The target was a DUF1844 domain-containing protein from an Acidobacteriota bacterium.

Target sequence: MSHPTWHELYNAALIEFDLAKLPERVEATCQAIHQHRVQKGHTLSAEERKELDDALRVLFTLMQRAA

Starting nanobody (VHH), numbered sequentially along the chain: QVQLQESGGGLVQAGGSLTLSCAVSGLTSSIYAVGWFRQAPGKEREFVAAIIWSVDYPYYTDSVKGRFTISRDNAKNTVFLQMNSLKPEDTAVYYCAAFLRGGGPNPERRRDYDYWGQGTQVTVSS

Here is the predicted structure of the unmutated complex.
């Protein structure tokens, strides 16, 4: 079974024009980011951790502006 | 497919202010981020600031936080870099660049930018 990566989900959320779908896309991306952190555990580099944190901040801003 | 043209550079006294503009045209729906980079003589081109296109979310390098503001016009085809409290160390050629969709979320890496303007000189005198 193939699942979209957190990065693919992130990009999809940023181009979602249907505001009714946006919360679902943002939540799916947040869940994928969480699962990525769990799967990688201590092997996440500092750079990767910053990238995931930055992605969450952008998604939070996106949800605030859409509200 | 994306064109970028900088303007607004010049000579300014330390402590002064300057606004750079970047006119963005072409296939702008493909843009993830627009960024500003600068290159001082004898140094490598370094990240200054970027804006995430779809949400107007800003990023800044540490040395410019609190002094520089990146923004976008209401028509969303011009990106501005407002530079306040300028220092001689800010002297450089400033380049506007576009990072296309499908890349990573981090807009700070020079190598991820596909389209570049020609640059505009900023000179800060003491």
């Amino acid at each position: 079974m193939s699942h979209p990566t957190w990065h693919e989900l992130y990009n999809a959320a940023l181009i979602e024009f249907d505001l009714a779908k946006l919360p679902e896309r943002v939540e799916a991306t947040c869940q994928a980011i969480h699962q990525h952190r769990v799967q990688k555990g201590h092997t996440l580099s500092a750079e990767e951790r910053k990238e995931l944190d930055d992605a969450l901040r952008v998604l939070f801003t996106l949800m605030q502006r859409a509200a | 497919q994306v064109q970028l043209q900088e303007s607004g550079g010049g000579l300014v006294q330390a402590g002064g202010s300057l606004t750079l503009s970047c006119a963005v045209s072409g296939l702008t729906s493909s843009i993830y981020a627009v960024g500003w980079f600068r290159q001082a003589p004898g140094k490598e081109r370094e990240f200054v600031a970027a804006i995430i296109w779809s949400v107007d979310y800003p990023y800044y390098t540490d040395s410019v936080k609190g002094r520089f503001t990146i923004s976008r016009d209401n028509a969303k085809n011009t990106v501005f870099l407002q530079m306040n409290s300028l220092k001689p160390e800010d002297t450089a050629v400033y380049y506007c660049a576009a990072f296309l969709r499908g890349g990573g979320p981090n807009p700070e890496r020079r190598r991820d930018y596909d389209y570049w303007g020609q640059g505009t000189q900023v000179t800060v005198s003491s």

All structures and binding outcomes described here were computed, and none rests on an experimental measurement.

## Trial 1

Tyr32→Asn, in CDR1 of the binder, was predicted to be damaging. Neither this variant nor the starting design could be placed reliably on the target, so no contact could account for the difference. The starting sequence remained the working design.

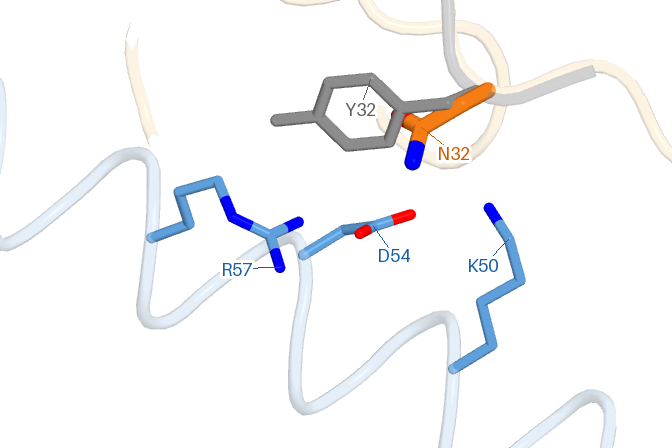
Tyr32→Asn with target Lys50, Asp54 and Arg57, the old binder overlaid on the new pose; in close-ups the old side chain is gray, the new one orange and target residues blue. Throughout, dashed lines are the polar contacts of just the one model drawn; a bond that most other predictions lack is treated as absent in the text.

## Trial 2

With Tyr32→Phe, computed binding went down. The replacement kept the aromatic ring and removed only the hydroxyl, which hinted at a role for that group, although the binding mode remained uncertain.

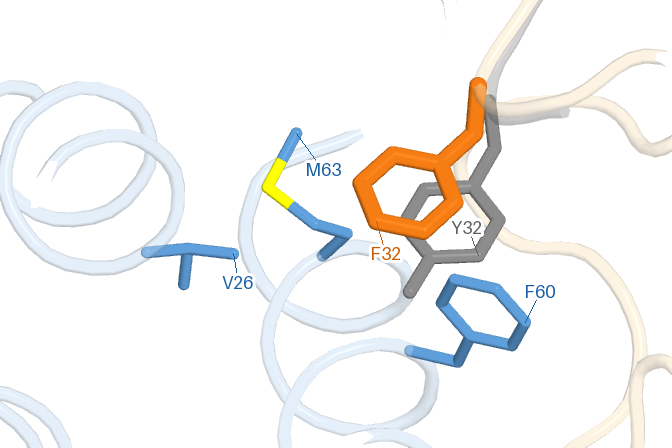
Tyr32→Phe with target Val26, Phe60 and Met63, the old binder overlaid on the new pose.

## Trial 3

Tyr32→Gly gave a poorer predicted binder. Glycine removes the side chain and loosens the backbone, but without a dependable model of the complex neither effect could be tied to the result.

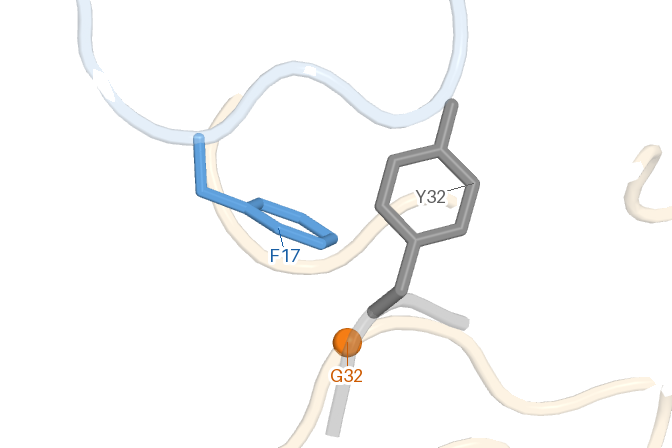
Tyr32→Gly with target Phe17, the old binder overlaid on the new pose.

## Trial 4

The CDR3 variant Gly104→Ser was predicted to bind more weakly. Serine permits fewer backbone conformations than glycine and may have constrained the loop, though no reliable pose was available to support this.

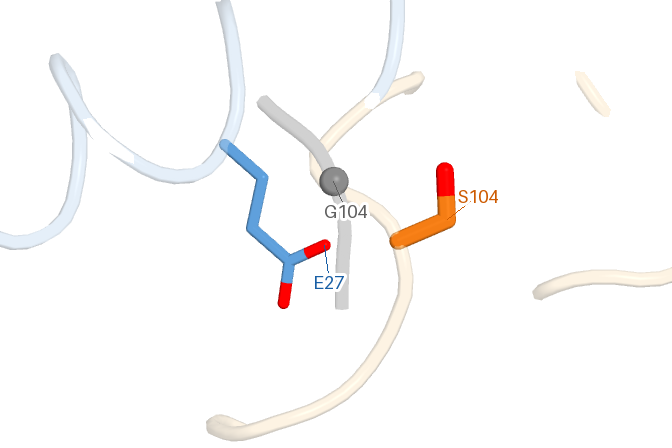
Gly104→Ser with target Glu27, the old binder overlaid on the new pose.

## Trial 5

Computed binding went down with Tyr57→Ser in CDR2. A small polar side chain took the place of a broad aromatic one, and the nanobody's position on the target stayed unresolved.

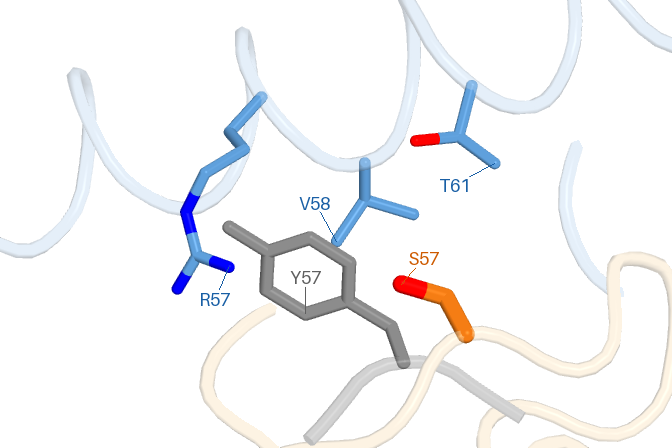
Tyr57→Ser with target Arg57, Val58 and Thr61.

## Trial 6

Tyr57→Gln was predicted to be damaging. Glutamine offers more reach than serine but also lacks a ring, suggesting that polarity alone could not stand in for tyrosine. The pose was again uncertain.

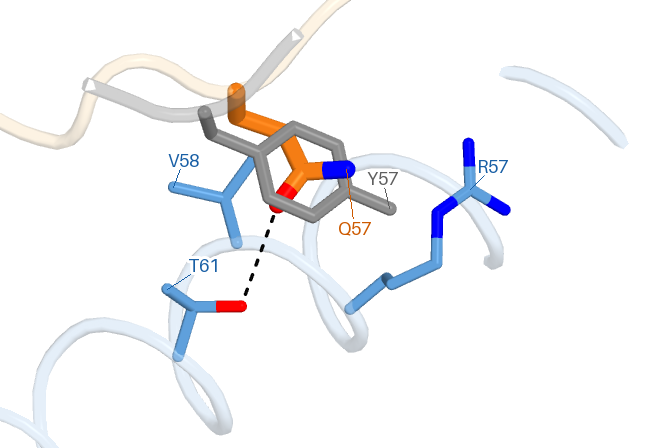
Tyr57→Gln with target Arg57, Val58 and Thr61.

## Trial 7

Tyr59→Asn, also in CDR2, produced a poorer predicted binder. It exchanged an aromatic ring for a short amide, with no trustworthy contacts to explain the outcome.

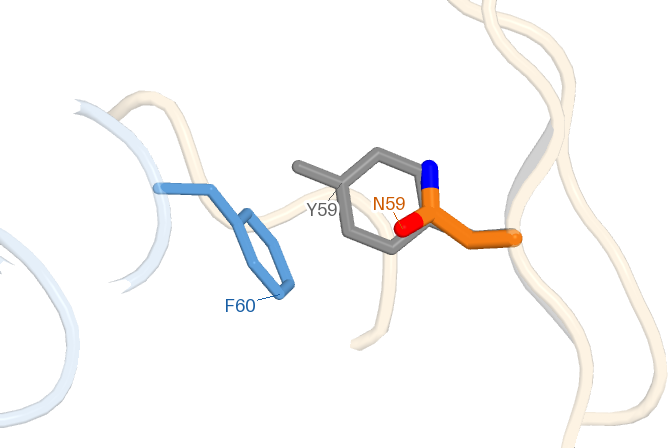
Tyr59→Asn with target Phe60, the old binder overlaid on the new pose.

## Trial 8

With Tyr32→Arg, the nanobody was predicted to bind more weakly. A long, positively charged side chain yielded no settled binding mode and, like the earlier replacements here, failed to substitute for tyrosine.

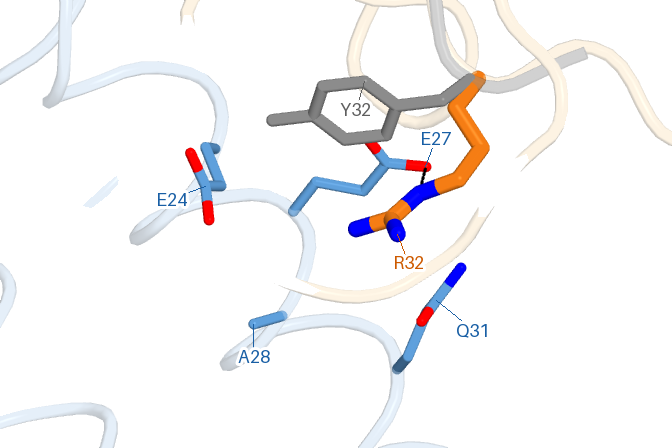
Tyr32→Arg with target Glu24, Glu27, Ala28 and Gln31, the old binder overlaid on the new pose.

## Trial 9

Val55→Ile, in CDR2, made computed binding go down. The side chain stayed hydrophobic and branched but grew by one carbon. Crowding was a possible cause, which the uncertain pose could not establish.

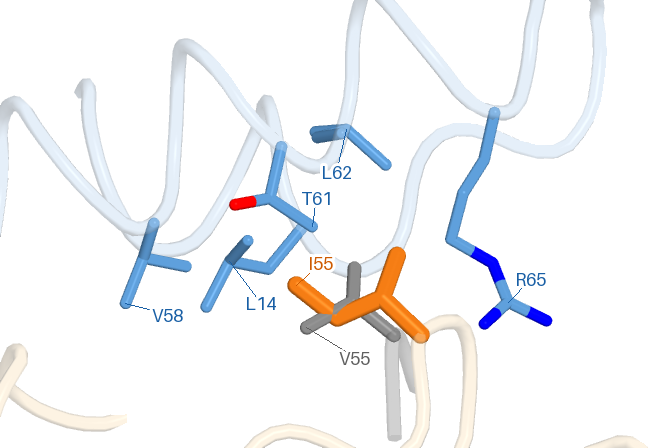
Val55→Ile with target Leu14, Val58, Thr61, Leu62 and Arg65.

## Trial 10

Ser54→Ile, in CDR2, was predicted to be tolerated, with little change in either direction. The added hydrophobic bulk did not settle the binding mode, and the starting sequence was still the working design.

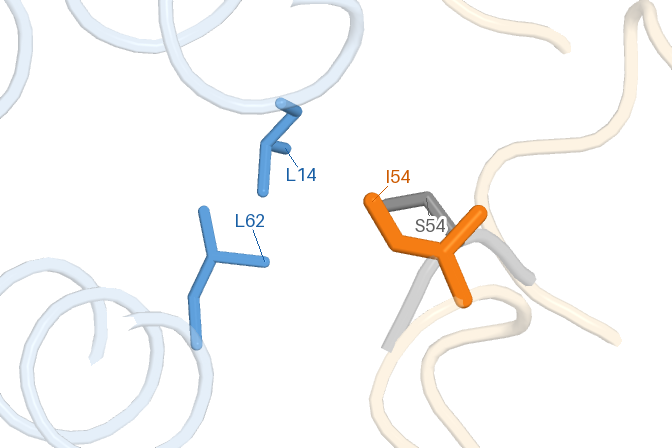
Ser54→Ile with target Leu14 and Leu62.

## Trial 11

Val55→Ala was predicted to be advantageous and was carried into the working design. The nanobody now adopted a well-defined pose, with Ala55 resting against target Leu62. Since the larger isoleucine had done worse than valine and the smaller alanine better, space here appeared to be limited. A methyl group could plausibly touch the leucine while letting the rest of CDR2 approach the target.

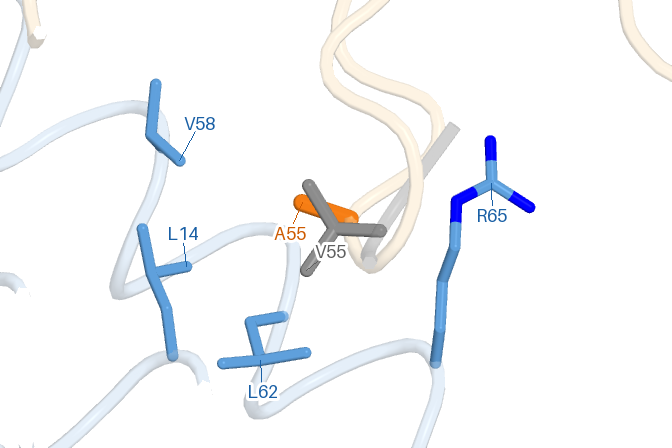
Val55→Ala with target Leu14, Val58, Leu62 and Arg65.

## Trial 12

Tyr59→Leu gave a poorer predicted binder than the new working design. Tyr59 had lain against Asp54 on a target helix, whereas the leucine variant could no longer be placed reliably. With both asparagine and leucine disfavored, the flat ring seemed to matter more than polarity or hydrophobicity alone.

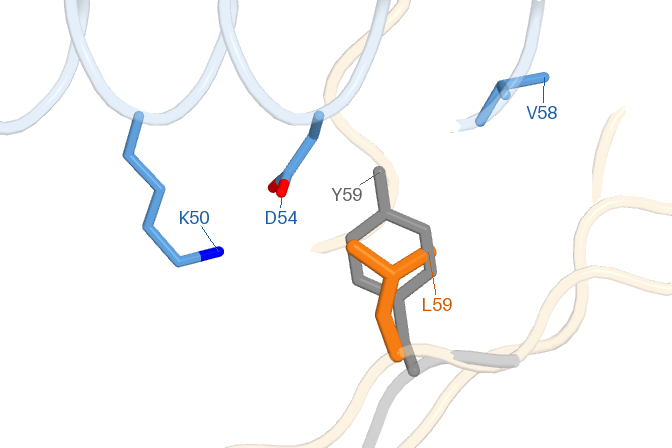
Tyr59→Leu with target Lys50, Asp54 and Val58.

## Trial 13

Computed binding went down with Tyr57→Asn. In the working design, binder Tyr57 covered target Arg57, Val58 and Thr61, and the defined pose was lost on its replacement. A broad ring can span the nonpolar parts of these helical neighbors, which asparagine, serine and glutamine presumably could not do.

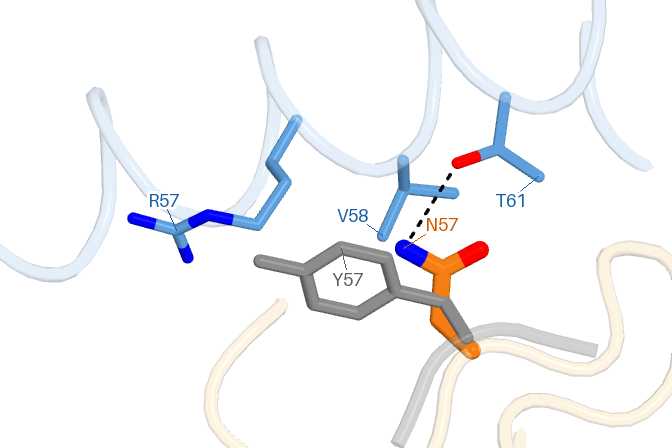
Tyr57→Asn with target Arg57, Val58 and Thr61.

## Trial 14

Pro105→Tyr, in CDR3, was predicted to be severely damaging. The proline had nestled among target Trp6, Tyr10, Glu51 and Ala55, while the variant had no dependable pose. Tyrosine was probably too large for this site and may also have relaxed a loop shape held by proline. The trial could not separate these explanations.

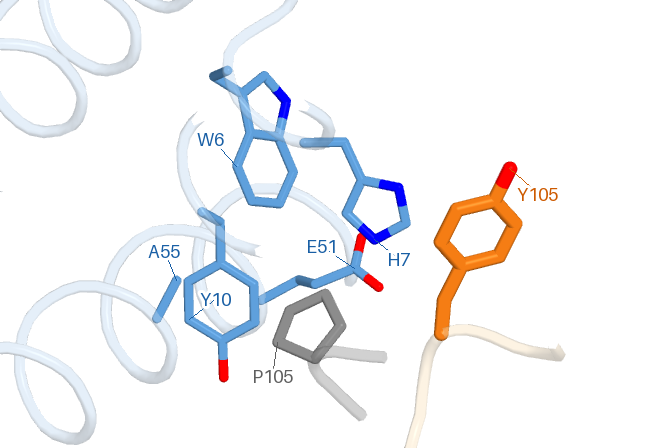
Pro105→Tyr with target Trp6, His7, Tyr10, Glu51 and Ala55, the variant overlaid on the earlier design's pose.

## Trial 15

Tyr59→Phe was predicted to be tolerated, leaving binding about level, and was not adopted. Phenylalanine kept the contact with target Asp54 and also touched Val58. Set beside the asparagine and leucine results, this suggested that position 59 needed the ring but could spare the hydroxyl.

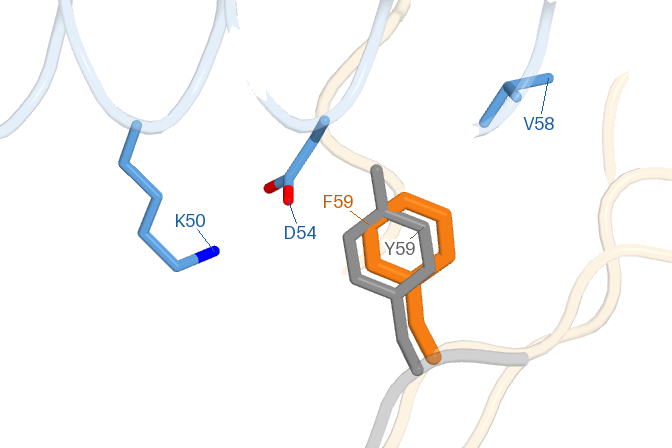
Tyr59→Phe with target Lys50, Asp54 and Val58.

## Trial 16

Tyr32→Phe, now made in the Ala55 background, was predicted to bind far more weakly. Binder Tyr32 had formed a hydrogen bond to target Tyr10 and packed against both Tyr10 and Leu14. Without the hydroxyl, no reliable pose remained. That hydrogen bond therefore appeared important, and the earlier results with asparagine, glycine and arginine suggested that the ring was needed to position it.

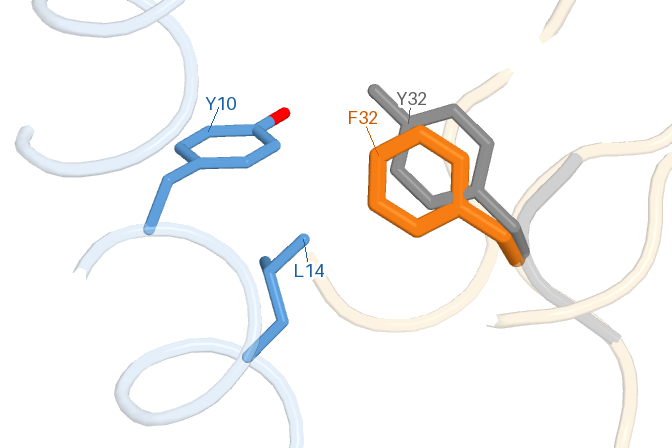
Tyr32→Phe with target Tyr10 and Leu14, the variant overlaid on the earlier design's pose.

## Trial 17

With Ser54→Arg, computed binding went up, and the replacement joined Ala55 in the working design. Serine had only grazed target Leu14 and Leu62. Arginine packed against both, reached Phe17, and hydrogen-bonded to the backbone of Leu14 and Glu16, where a target helix gives way to a loop.

Carbonyl groups at the end of a helix are often free to accept hydrogen bonds, making them good partners for a guanidinium group. Isoleucine had brought no gain, so reach and a polar tip probably counted for more than bulk, although isoleucine was tested before the pose was defined.

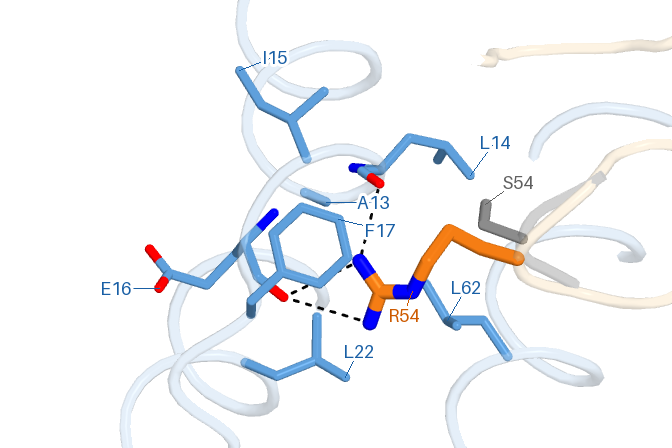
Ser54→Arg with target Ala13, Leu14, Ile15, Glu16, Phe17, Leu22 and Leu62.

## Trial 18

Arg101→Phe, in CDR3, gave a far better predicted binder and was retained. The arginine had made no persistent contact with the target, whereas phenylalanine lay against Asn11, Leu14 and Ile15. Covering this largely hydrophobic helical patch with a ring was the likely source of the gain.

Elsewhere in the loop, the backbone of Gly104 lost its hydrogen bond to target His7, and Pro105 lost contact with target Tyr10 and Ala55. The new packing apparently outweighed these losses.

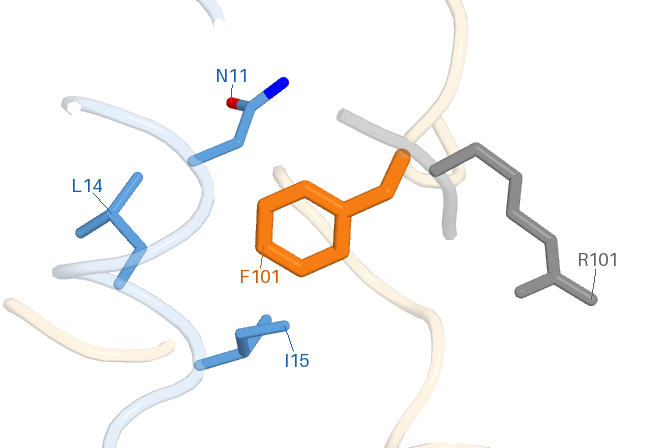
Arg101→Phe with target Asn11, Leu14 and Ile15.

## Trial 19

Phe101→Tyr was predicted to be tolerated, with essentially no change in binding. Tyrosine met the same target residues, Asn11, Leu14 and Ile15, suggesting that the ring did the work and the hydroxyl added little. The working design kept phenylalanine.

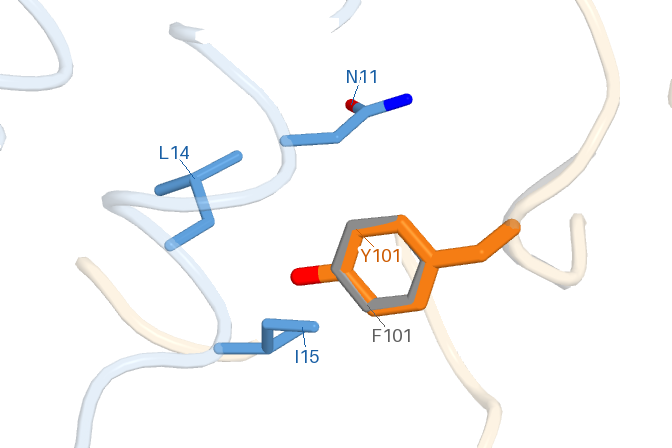
Phe101→Tyr with target Asn11, Leu14 and Ile15.

## Final design and target preferences

The best design overall carried Ser54→Arg/Val55→Ala/Arg101→Phe. It had a confidently modelled interface and was predicted to bind far more tightly than the starting nanobody.

Final sequence: QVQLQESGGGLVQAGGSLTLSCAVSGLTSSIYAVGWFRQAPGKEREFVAAIIWRADYPYYTDSVKGRFTISRDNAKNTVFLQMNSLKPEDTAVYYCAAFLFGGGPNPERRRDYDYWGQGTQVTVSS

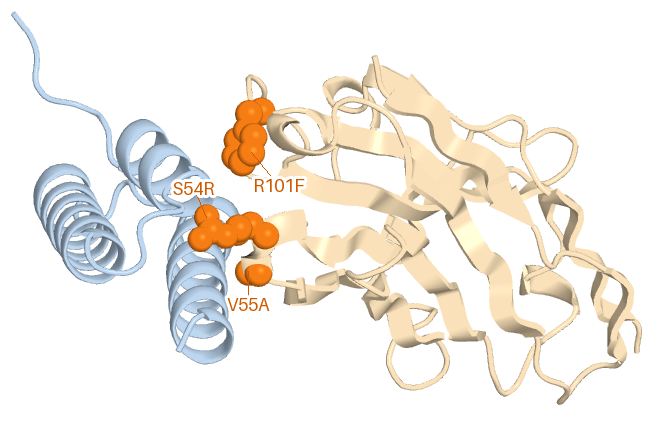
The whole final complex, with the target pale blue, the binder pale orange and side chains that differ from the start shown as orange spheres.

The predictions favored a binder that surrounded target Leu14 and its neighbors. This called for tyrosine at binder position 32 to hydrogen-bond with target Tyr10, phenylalanine or tyrosine at 101 to cover Asn11, Leu14 and Ile15, and arginine at 54 to reach the backbone of Leu14 and Glu16.

Along the target helix bearing Asp54 to Arg65, they favored a small alanine at binder position 55, tyrosine at 57 and an aromatic ring at 59. Binder Ile52 also packed against target Val58, and binder Asp56 formed a salt bridge with Arg65, though neither was varied. In CDR3, the compact Pro105 was preferred and finished against target Trp6, His7 and Glu51.

The predictions disfavored removing the hydroxyl at binder position 32, giving up the rings at 32, 57 or 59, adding bulk at 55 or 105, and leaving arginine at 101 beside a hydrophobic patch. Serine at 104 was also disfavored, but was tested only while the pose was uncertain.